Interviewer: The starting design is a nanobody against an acyl carrier protein from an unclassified Pantoea.

The target sequence is: MKIINQEIKQIIATVLDTPAAGIEDNHSLVWDLHADSMNLTEIVCHLEGRFDIAIVNREVGADPTVASLSAIVAQRIASKAQDEAVR

The starting nanobody is: QVQLVESGGGLVQAGGSLRLSCAASGYTSKIRLIGWFRQAPGKEREGVAAMLLSNGYKLYADSVKGRFTISRDKGKNTVYLQMDSLKPEDTATYYCAALLLGPDGGPAEHWGQGTQVTVSS

Here is the predicted structure of the unmutated complex.
């Protein structure tokens, strides 16, 4: 869903102090956007808090892209909702 | 079997206001995210505003921050988009959309039919 992707770009932009408009889906956070390990930890922490989800480090991997993070976030949002109304 | 119904679109002069409504019905307990998207002729569809239903967190596109406000009625899957200080560039078809768990265990999107917003100068 595009709104998730847009929010992820905004979080990345804020953490890395770079314009969100220059962030593309195929960008590597490490190689294209120059995130270090502290930046990645902060970005994931913001995503977890923002979307009320848990993100497993091995899912993220060593070289996440904007697109791969978006897919992880969308999956975790959708999966978390399935249990709230039905036990 | 989620159904989304938009209302409130129309023609307004620049600087004016409109309020859009999106009523979600059916198996709405599965909805995790609901919001507004728009598409102008010749442009890609973009997210405008959305709300995460678990905690009420609100998402806005930079282009509408401070002018548009998303809200919902108490405890229900009905959302509103208050659009103030409208500009001609806000002219678009506005869609309500929801994110929920699909039958294959992955994310699924449901979309309304859209409502036209036209802002004249």
């Amino acid at each position: 869903m595009k709104i998730i992707n847009q929010e992820i770009k905004q979080i990345i932009a804020t953490v890395l102090d770079t314009p969100a408009a220059g962030i593309e889906d195929n960008h590597s956070l490490v190689w294209d956007l120059h995130a270090d390990s502290m930046n990645l930890t902060e970005i994931v922490c913001h995503l977890e808090g923002r979307f009320d989800i848990a993100i497993v480090n091995r899912e993220v991997g060593a070289d996440p892209t904007v697109a791969s993070l978006s897919a992880i976030v969308a999956q975790r949002i959708a999966s978390k909702a399935q249990d709230e109304a039905v036990r | 079997q989620v159904q989304l119904v938009e209302s409130g679109g129309g023609l307004v002069q620049a600087g004016g206001s409109l309020r859009l409504s999106c009523a979600a019905s059916g198996y709405t307990s599965k909805i995790r995210l609901i919001g507004w998207f728009r598409q102008a002729p010749g442009k890609e569809r973009e997210g405008v505003a959305a709300m995460l239903l678990s905690n009420g967190y609100k998402l806005y596109a930079d282009s509408v921050k401070g002018r548009f406000t998303i809200s919902r009625d108490k405890g229900k899957n009905t959302v509103y988009l208050q659009m103030d200080s409208l500009k001609p560039e806000d002219t678009a078809t506005y869609y309500c959309a929801a994110l929920l768990l699909g039958p294959d265990g992955g994310p699924a999107e449901h979309w309304g039919q859209g409502t036209q917003v036209t802002v004249s100068s």

With each chain numbered sequentially, not by an antibody scheme, how does the design sit?

Designer: All structures and binding effects here are computed, not measured. The nanobody covers the target's N-terminus and nearby helices. Its L33, F37, A50 and L59 gather around target M1, I3 and I4, while framework E44 forms a salt bridge with target K2. CDR2 meets target R50, F51 and D52, and CDR1 and CDR3 lie against the helix running through A74 to Q82.

Interviewer: The opening round is L100→P, in CDR3. What happens?

Designer: It is predicted to be strongly deleterious. L100 only grazes target A78, yet with proline the complex has no reliable placement. Proline restricts the backbone and removes an amide hydrogen, so it may disturb the loop that presents the neighbouring L99 and L101.

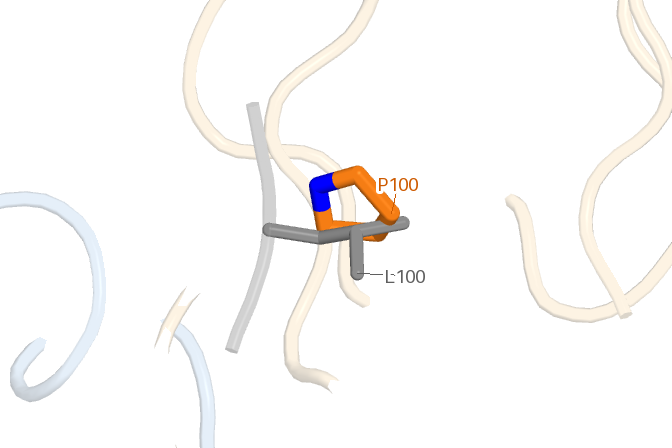
L100→P laid onto the earlier pose, with no target residue near enough to draw; close-ups show old side chains in gray, new ones in orange and target residues in blue. Throughout, dashed lines are the polar contacts of just the one model drawn; some don't hold up in repeat predictions, and the text doesn't count them.

Interviewer: What about R32→G, in CDR1?

Designer: The variant is predicted to bind far more tightly and becomes the incumbent. Arginine lies against target I77 and A81, whereas glycine only brushes them, and binder L99 gains contact with target A74. A long, charged side chain may keep this nonpolar helix face from settling against the nanobody.

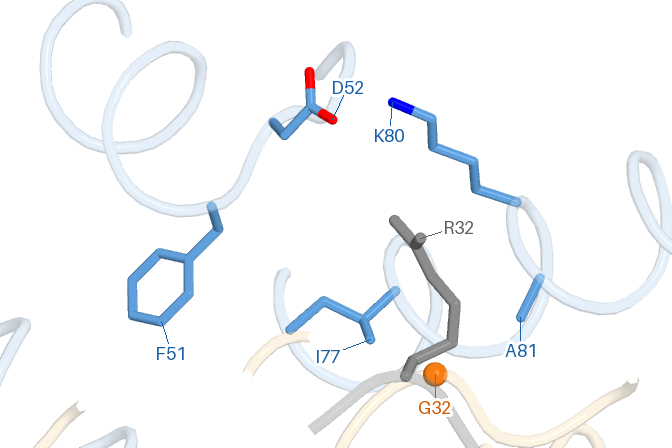
R32→G with target F51, D52, I77, K80 and A81.

Interviewer: And T28→V, in the same loop?

Designer: That is predicted to be neutral, so T28 stays. Neither residue makes lasting contact with the target, which probably leaves it indifferent to a methyl replacing a hydroxyl.

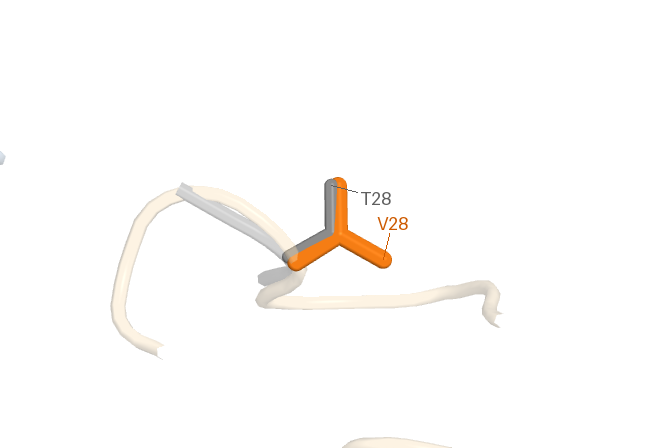
T28→V, with no target residue near enough to draw.

Interviewer: How does L59→V fare in CDR2?

Designer: Predicted binding is much weaker, and leucine is kept. Both residues touch target I3 and E7, and binder L33 even gains I77, so the contacts alone don't explain the loss. Shorter, beta-branched valine may fill the space less snugly.

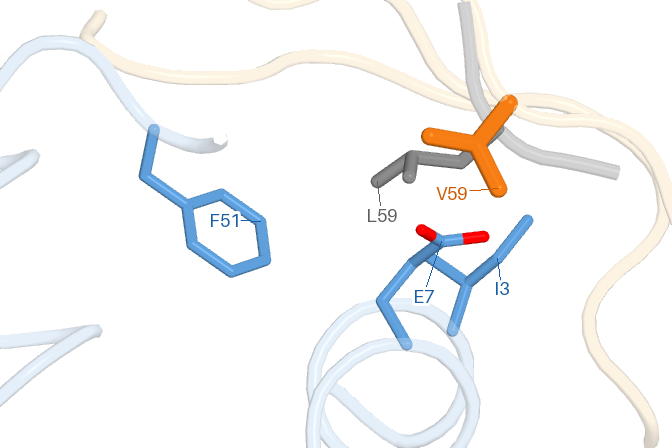
L59→V with target I3, E7 and F51.

Interviewer: What does G32→V do?

Designer: It is predicted to be highly deleterious. Glycine's light touch on target I77 and A81 gives way to an uncertain docking. Since arginine also fares poorly here, I infer that the position has little room for a side chain or needs glycine's backbone freedom.

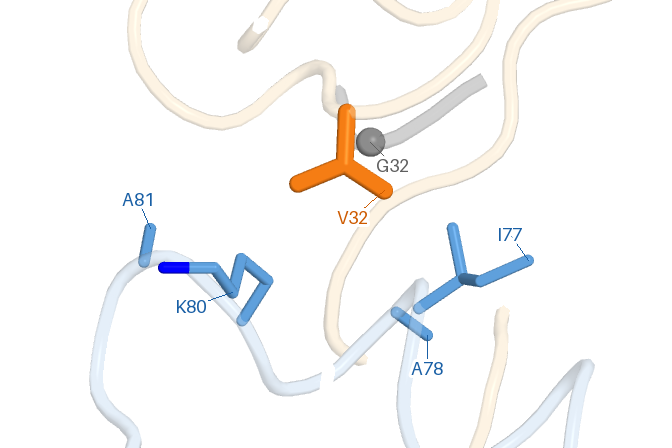
G32→V with target I77, A78, K80 and A81.

Interviewer: Suppose CDR1 takes S29→V, K30→M and G32→I together.

Designer: That variant is predicted to bind far more weakly. The original residues skim the target helix around A81, and their replacements yield no dependable complex. Isoleucine at 32 is a suspect, given the valine result, but this round cannot separate the edits.

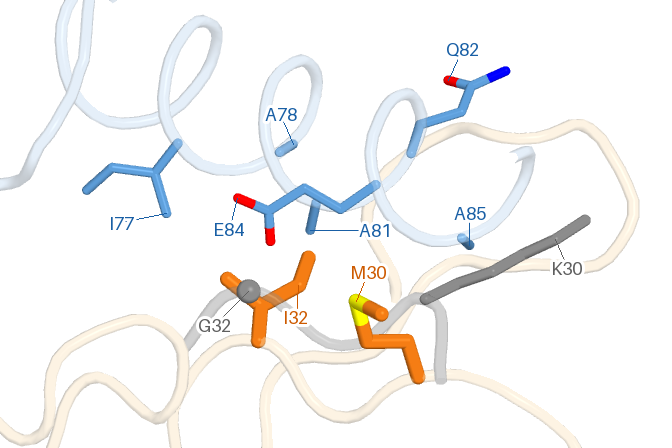
G32→I and K30→M with target I77, A78, A81, Q82, E84 and A85.

Interviewer: What comes of G32→R, N55→T and L101→A, spread across the CDRs?

Designer: The prediction is a large loss. Arginine again lies against target I77 and A81, and binder L52 loses I77. T55 sits closer against target D52 than asparagine does, while A101 keeps A78 but gives up S79 and Q82. Restoring arginine reverses the earlier large gain and could be enough to explain this.

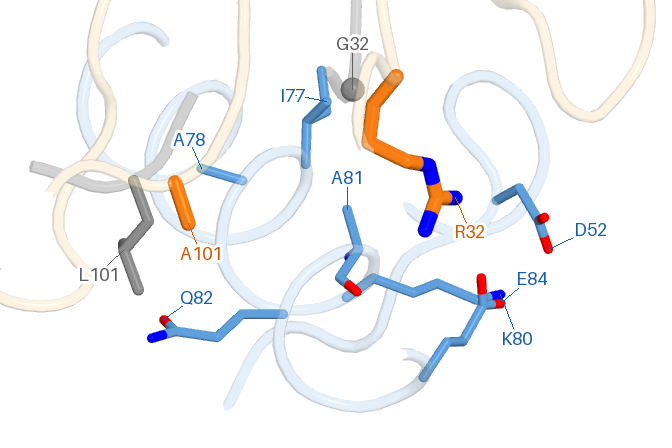
G32→R and L101→A with target D52, I77, A78, K80, A81, Q82 and E84.

Interviewer: And L101→A alone?

Designer: It is predicted to be deleterious, though less so than the combination. Leucine covers target A78, S79 and Q82, and alanine here reaches just A78 and Q82. A lone methyl probably buries too little of the helix surface. The incumbent still carries only R32→G.

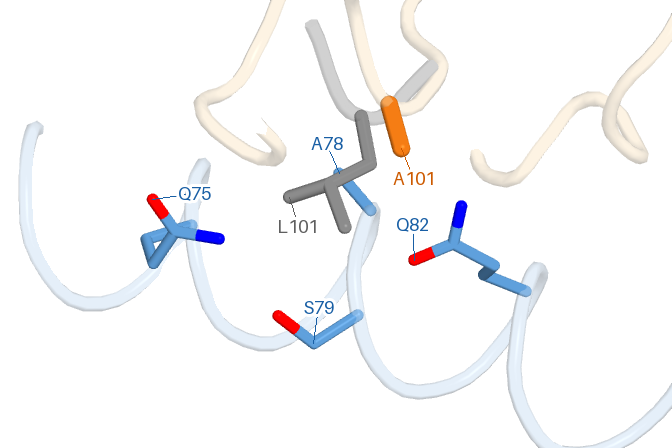
L101→A with target Q75, A78, S79 and Q82.

Interviewer: What is the effect of G106→S, further along CDR3?

Designer: Predicted binding is essentially unchanged, and the edit is left out. Glycine and serine both just brush target Q75, suggesting room for a small side chain but little for it to do.

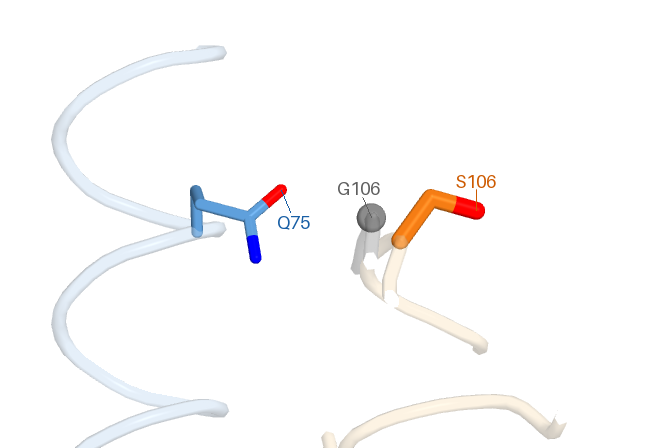
G106→S with target Q75.

Interviewer: How about A98→V, at the base of CDR3?

Designer: The variant is predicted to bind more weakly, so alanine remains. Either residue only grazes target M1, but contacts shift elsewhere. Binder L33 trades target I4 for I77, L101 loses S79, and K30 gains A81 and A85. The extra bulk may nudge the surrounding loops into a poorer fit.

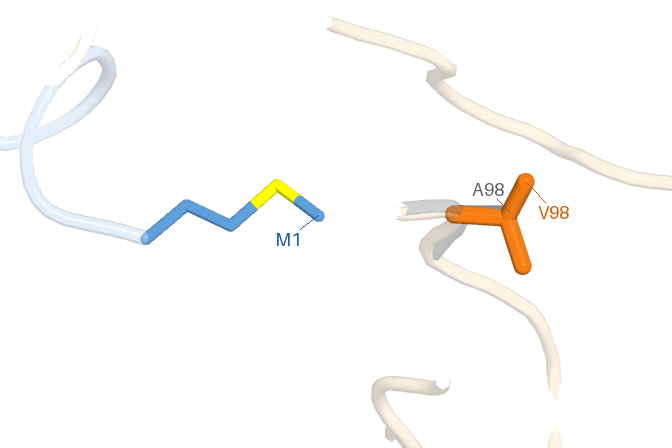
A98→V with target M1.

Interviewer: The next round combines Y57→N in CDR2 with L101→P and G106→R in CDR3.

Designer: Together they are predicted to be beneficial, and all join the incumbent. Tyrosine rests against target R50, while asparagine lightly touches G49 and R50. P101 holds A78 and Q82 but not S79, and R106, like glycine, skims Q75. Elsewhere, binder S54 gains target K80, N55 gains D52, and G47 makes a backbone hydrogen bond to Q6.

Proline reaches the same residues as alanine, so its ring might help by stiffening the loop, but no edit here can be credited individually.

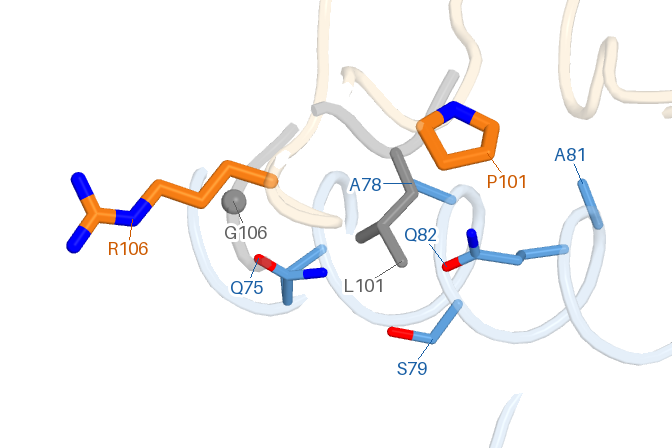
L101→P and G106→R with target Q75, A78, S79, A81 and Q82.

Interviewer: What happens with L52→Y in CDR2, plus L99→I and P107→L in CDR3?

Designer: The set is predicted to be severely deleterious. In the incumbent, L52 contacts target F51 and I77, L99 spans M1, A74 and I77, and P107 rests on A74 and Q75. With all these nonpolar contacts reshaped, no convincing arrangement emerges. Crowding or a changed loop shape is plausible, but the responsible edit is unknown.

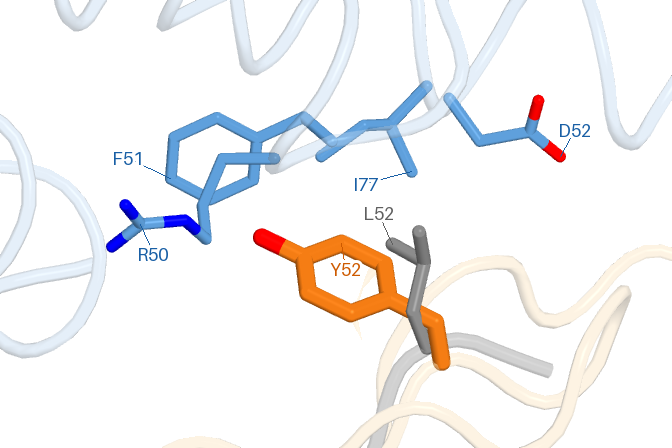
L52→Y laid onto the earlier pose, with target R50, F51, D52 and I77.

Interviewer: And S54→R, in CDR2?

Designer: Weaker binding is predicted, and serine stays. It hydrogen-bonds to target D52 and lies against K80. Arginine forms a salt bridge with D52 and reaches E84, but brings its positive charge close to K80, while binder N55 loses D52. Repulsion and bulk may outweigh the new ion pair.

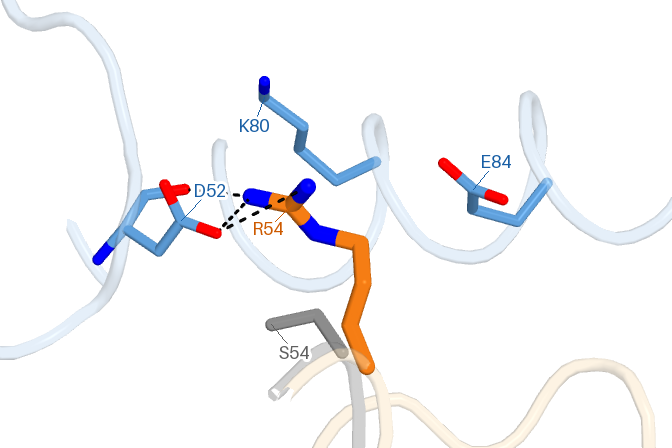
S54→R with target D52, K80 and E84.

Interviewer: What about G32→Y and L33→I in CDR1, with P107→N in CDR3?

Designer: This variant is predicted to bind much more weakly. The incumbent has G32 close to target I77 and A81, L33 on I4, and P107 on A74 and Q75, whereas the variant cannot be placed with confidence. Trouble from tyrosine would fit the pattern at 32, although the other edits may contribute.

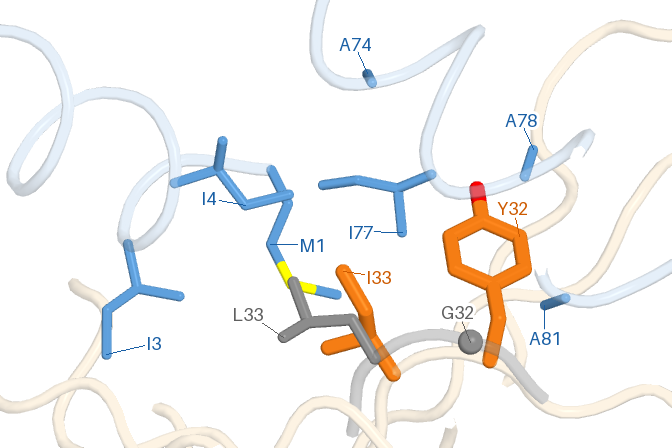
L33→I and G32→Y with target M1, I3, I4, A74, I77, A78 and A81.

Interviewer: Where does K58→L, in CDR2, come out?

Designer: It is predicted to be neutral and isn't carried forward. Neither lysine nor leucine engages the target consistently. Binder N57 gains a hydrogen bond to the backbone of target R50, with no evident overall benefit.

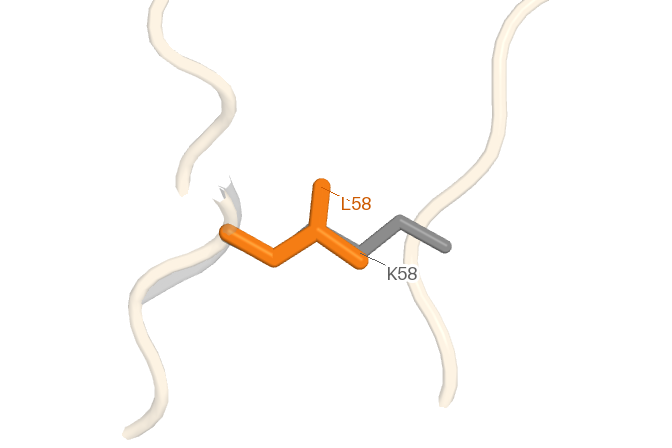
K58→L, with no target residue near enough to draw.

Interviewer: What does K30→W do in CDR1?

Designer: A steep drop in binding is predicted. Lysine brushes target A81, Q82 and A85, but tryptophan finds no stable partner. Binder I31 and L99 gain target A78, and G32 forms a backbone hydrogen bond with I77. Meanwhile, L99 loses I77, P101 loses Q82 and S54 loses K80. The large ring seems to shift how the loops meet the helix without adding contact itself.

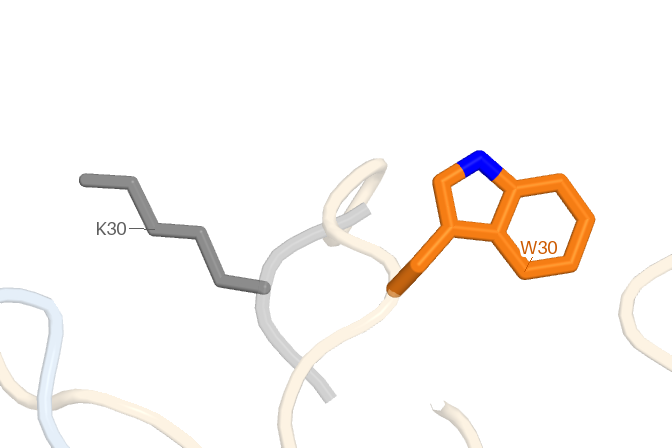
K30→W with the old binder laid onto the new pose and no target residue near enough to draw.

Interviewer: And L52→V, in CDR2?

Designer: It is predicted to bind more tightly, making it the new incumbent. Valine keeps target F51 and lets go of I77, and binder L59 loses R50. In exchange, N57 hydrogen-bonds to the backbone of target G49 and R50, and the backbone of binder Y60 bonds to Q10. The smaller side chain may let this edge of the nanobody settle closer.

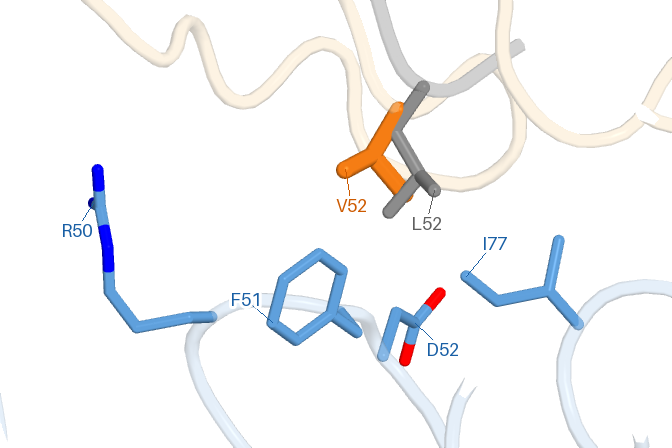
L52→V with target R50, F51, D52 and I77.

Interviewer: On that background, how does S54→K fare?

Designer: It is predicted to be strongly deleterious. Lysine touches target D52 and K80 and forms a salt bridge with E84, but serine's hydrogen bond to D52 is gone, and binder P107 loses A78. As with arginine, a long positive side chain seems to suit the space beside K80 less well than a small hydroxyl.

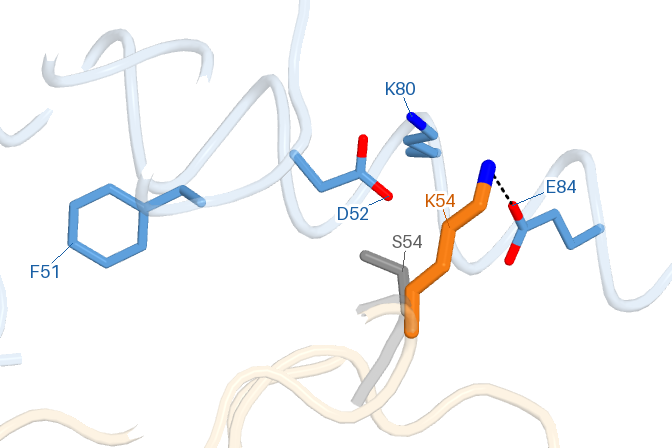
S54→K with target F51, D52, K80 and E84.

Interviewer: What about S29→T, in CDR1?

Designer: The predicted effect is neutral, so S29 is retained. Both residues skim target A81 and A85. Binder K30 gains A81 and E84, and P101 gains A81, but these contacts at the rim appear to add little.

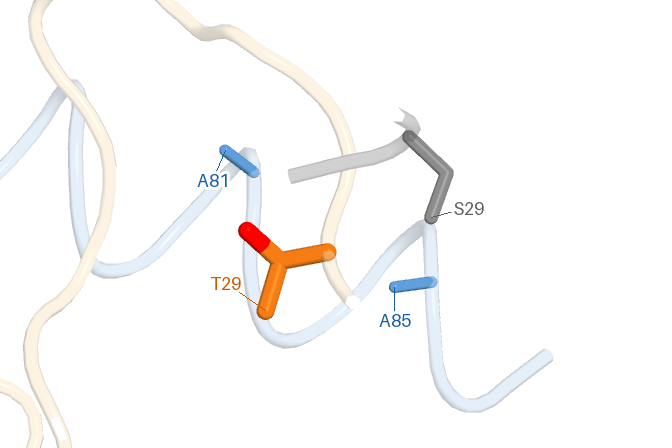
S29→T with the old binder laid onto the new pose, showing target A81 and A85.

Interviewer: Which design is best overall?

Designer: The incumbent carrying R32→G, L52→V, Y57→N, L101→P and G106→R. It is predicted to bind far more tightly than the start, with a confidently modelled interface.

Its sequence is: QVQLVESGGGLVQAGGSLRLSCAASGYTSKIGLIGWFRQAPGKEREGVAAMVLSNGNKLYADSVKGRFTISRDKGKNTVYLQMDSLKPEDTATYYCAALLPGPDGRPAEHWGQGTQVTVSS

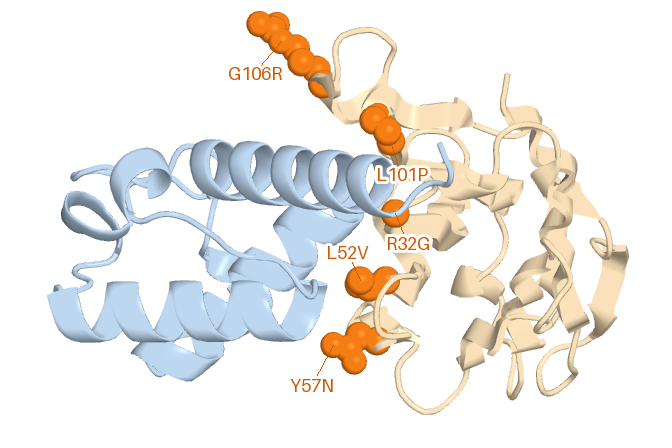
The whole final complex, with the target in pale blue, the binder in pale orange and side chains that differ from the start as orange spheres.

Interviewer: So what does this target want from a binder?

Designer: The predictions favor a close nonpolar fit over target M1, I3, I4, F51 and the helix face at A74, I77 and A78. Binder L33, F37, A50, V52, L59, L99, P101 and P107 supply it. Size matters at each tested spot: glycine is favored at 32, valine over leucine at 52, leucine over valine at 59, and alanine over valine at 98. At 101, leucine does better than alanine, while proline is supported only together with N57 and R106.

Around that core, the modelled interface is polar. Binder S54 hydrogen-bonds to target D52, N57 to the G49 and R50 backbone, and E109 to the M1 backbone, while E44 pairs with K2. The binder's own backbone adds bonds to target K2, Q6, Q10, R50 and Q75.

The predictions argue against larger residues at 32, tryptophan at 30, proline at 100 and long positive side chains at 54, even when they form a salt bridge. Modest edits at 28, 29, 58 and 106 change little. Overall, they favor side chains sized to let the loops sit close to the target, even at the cost of an individual contact.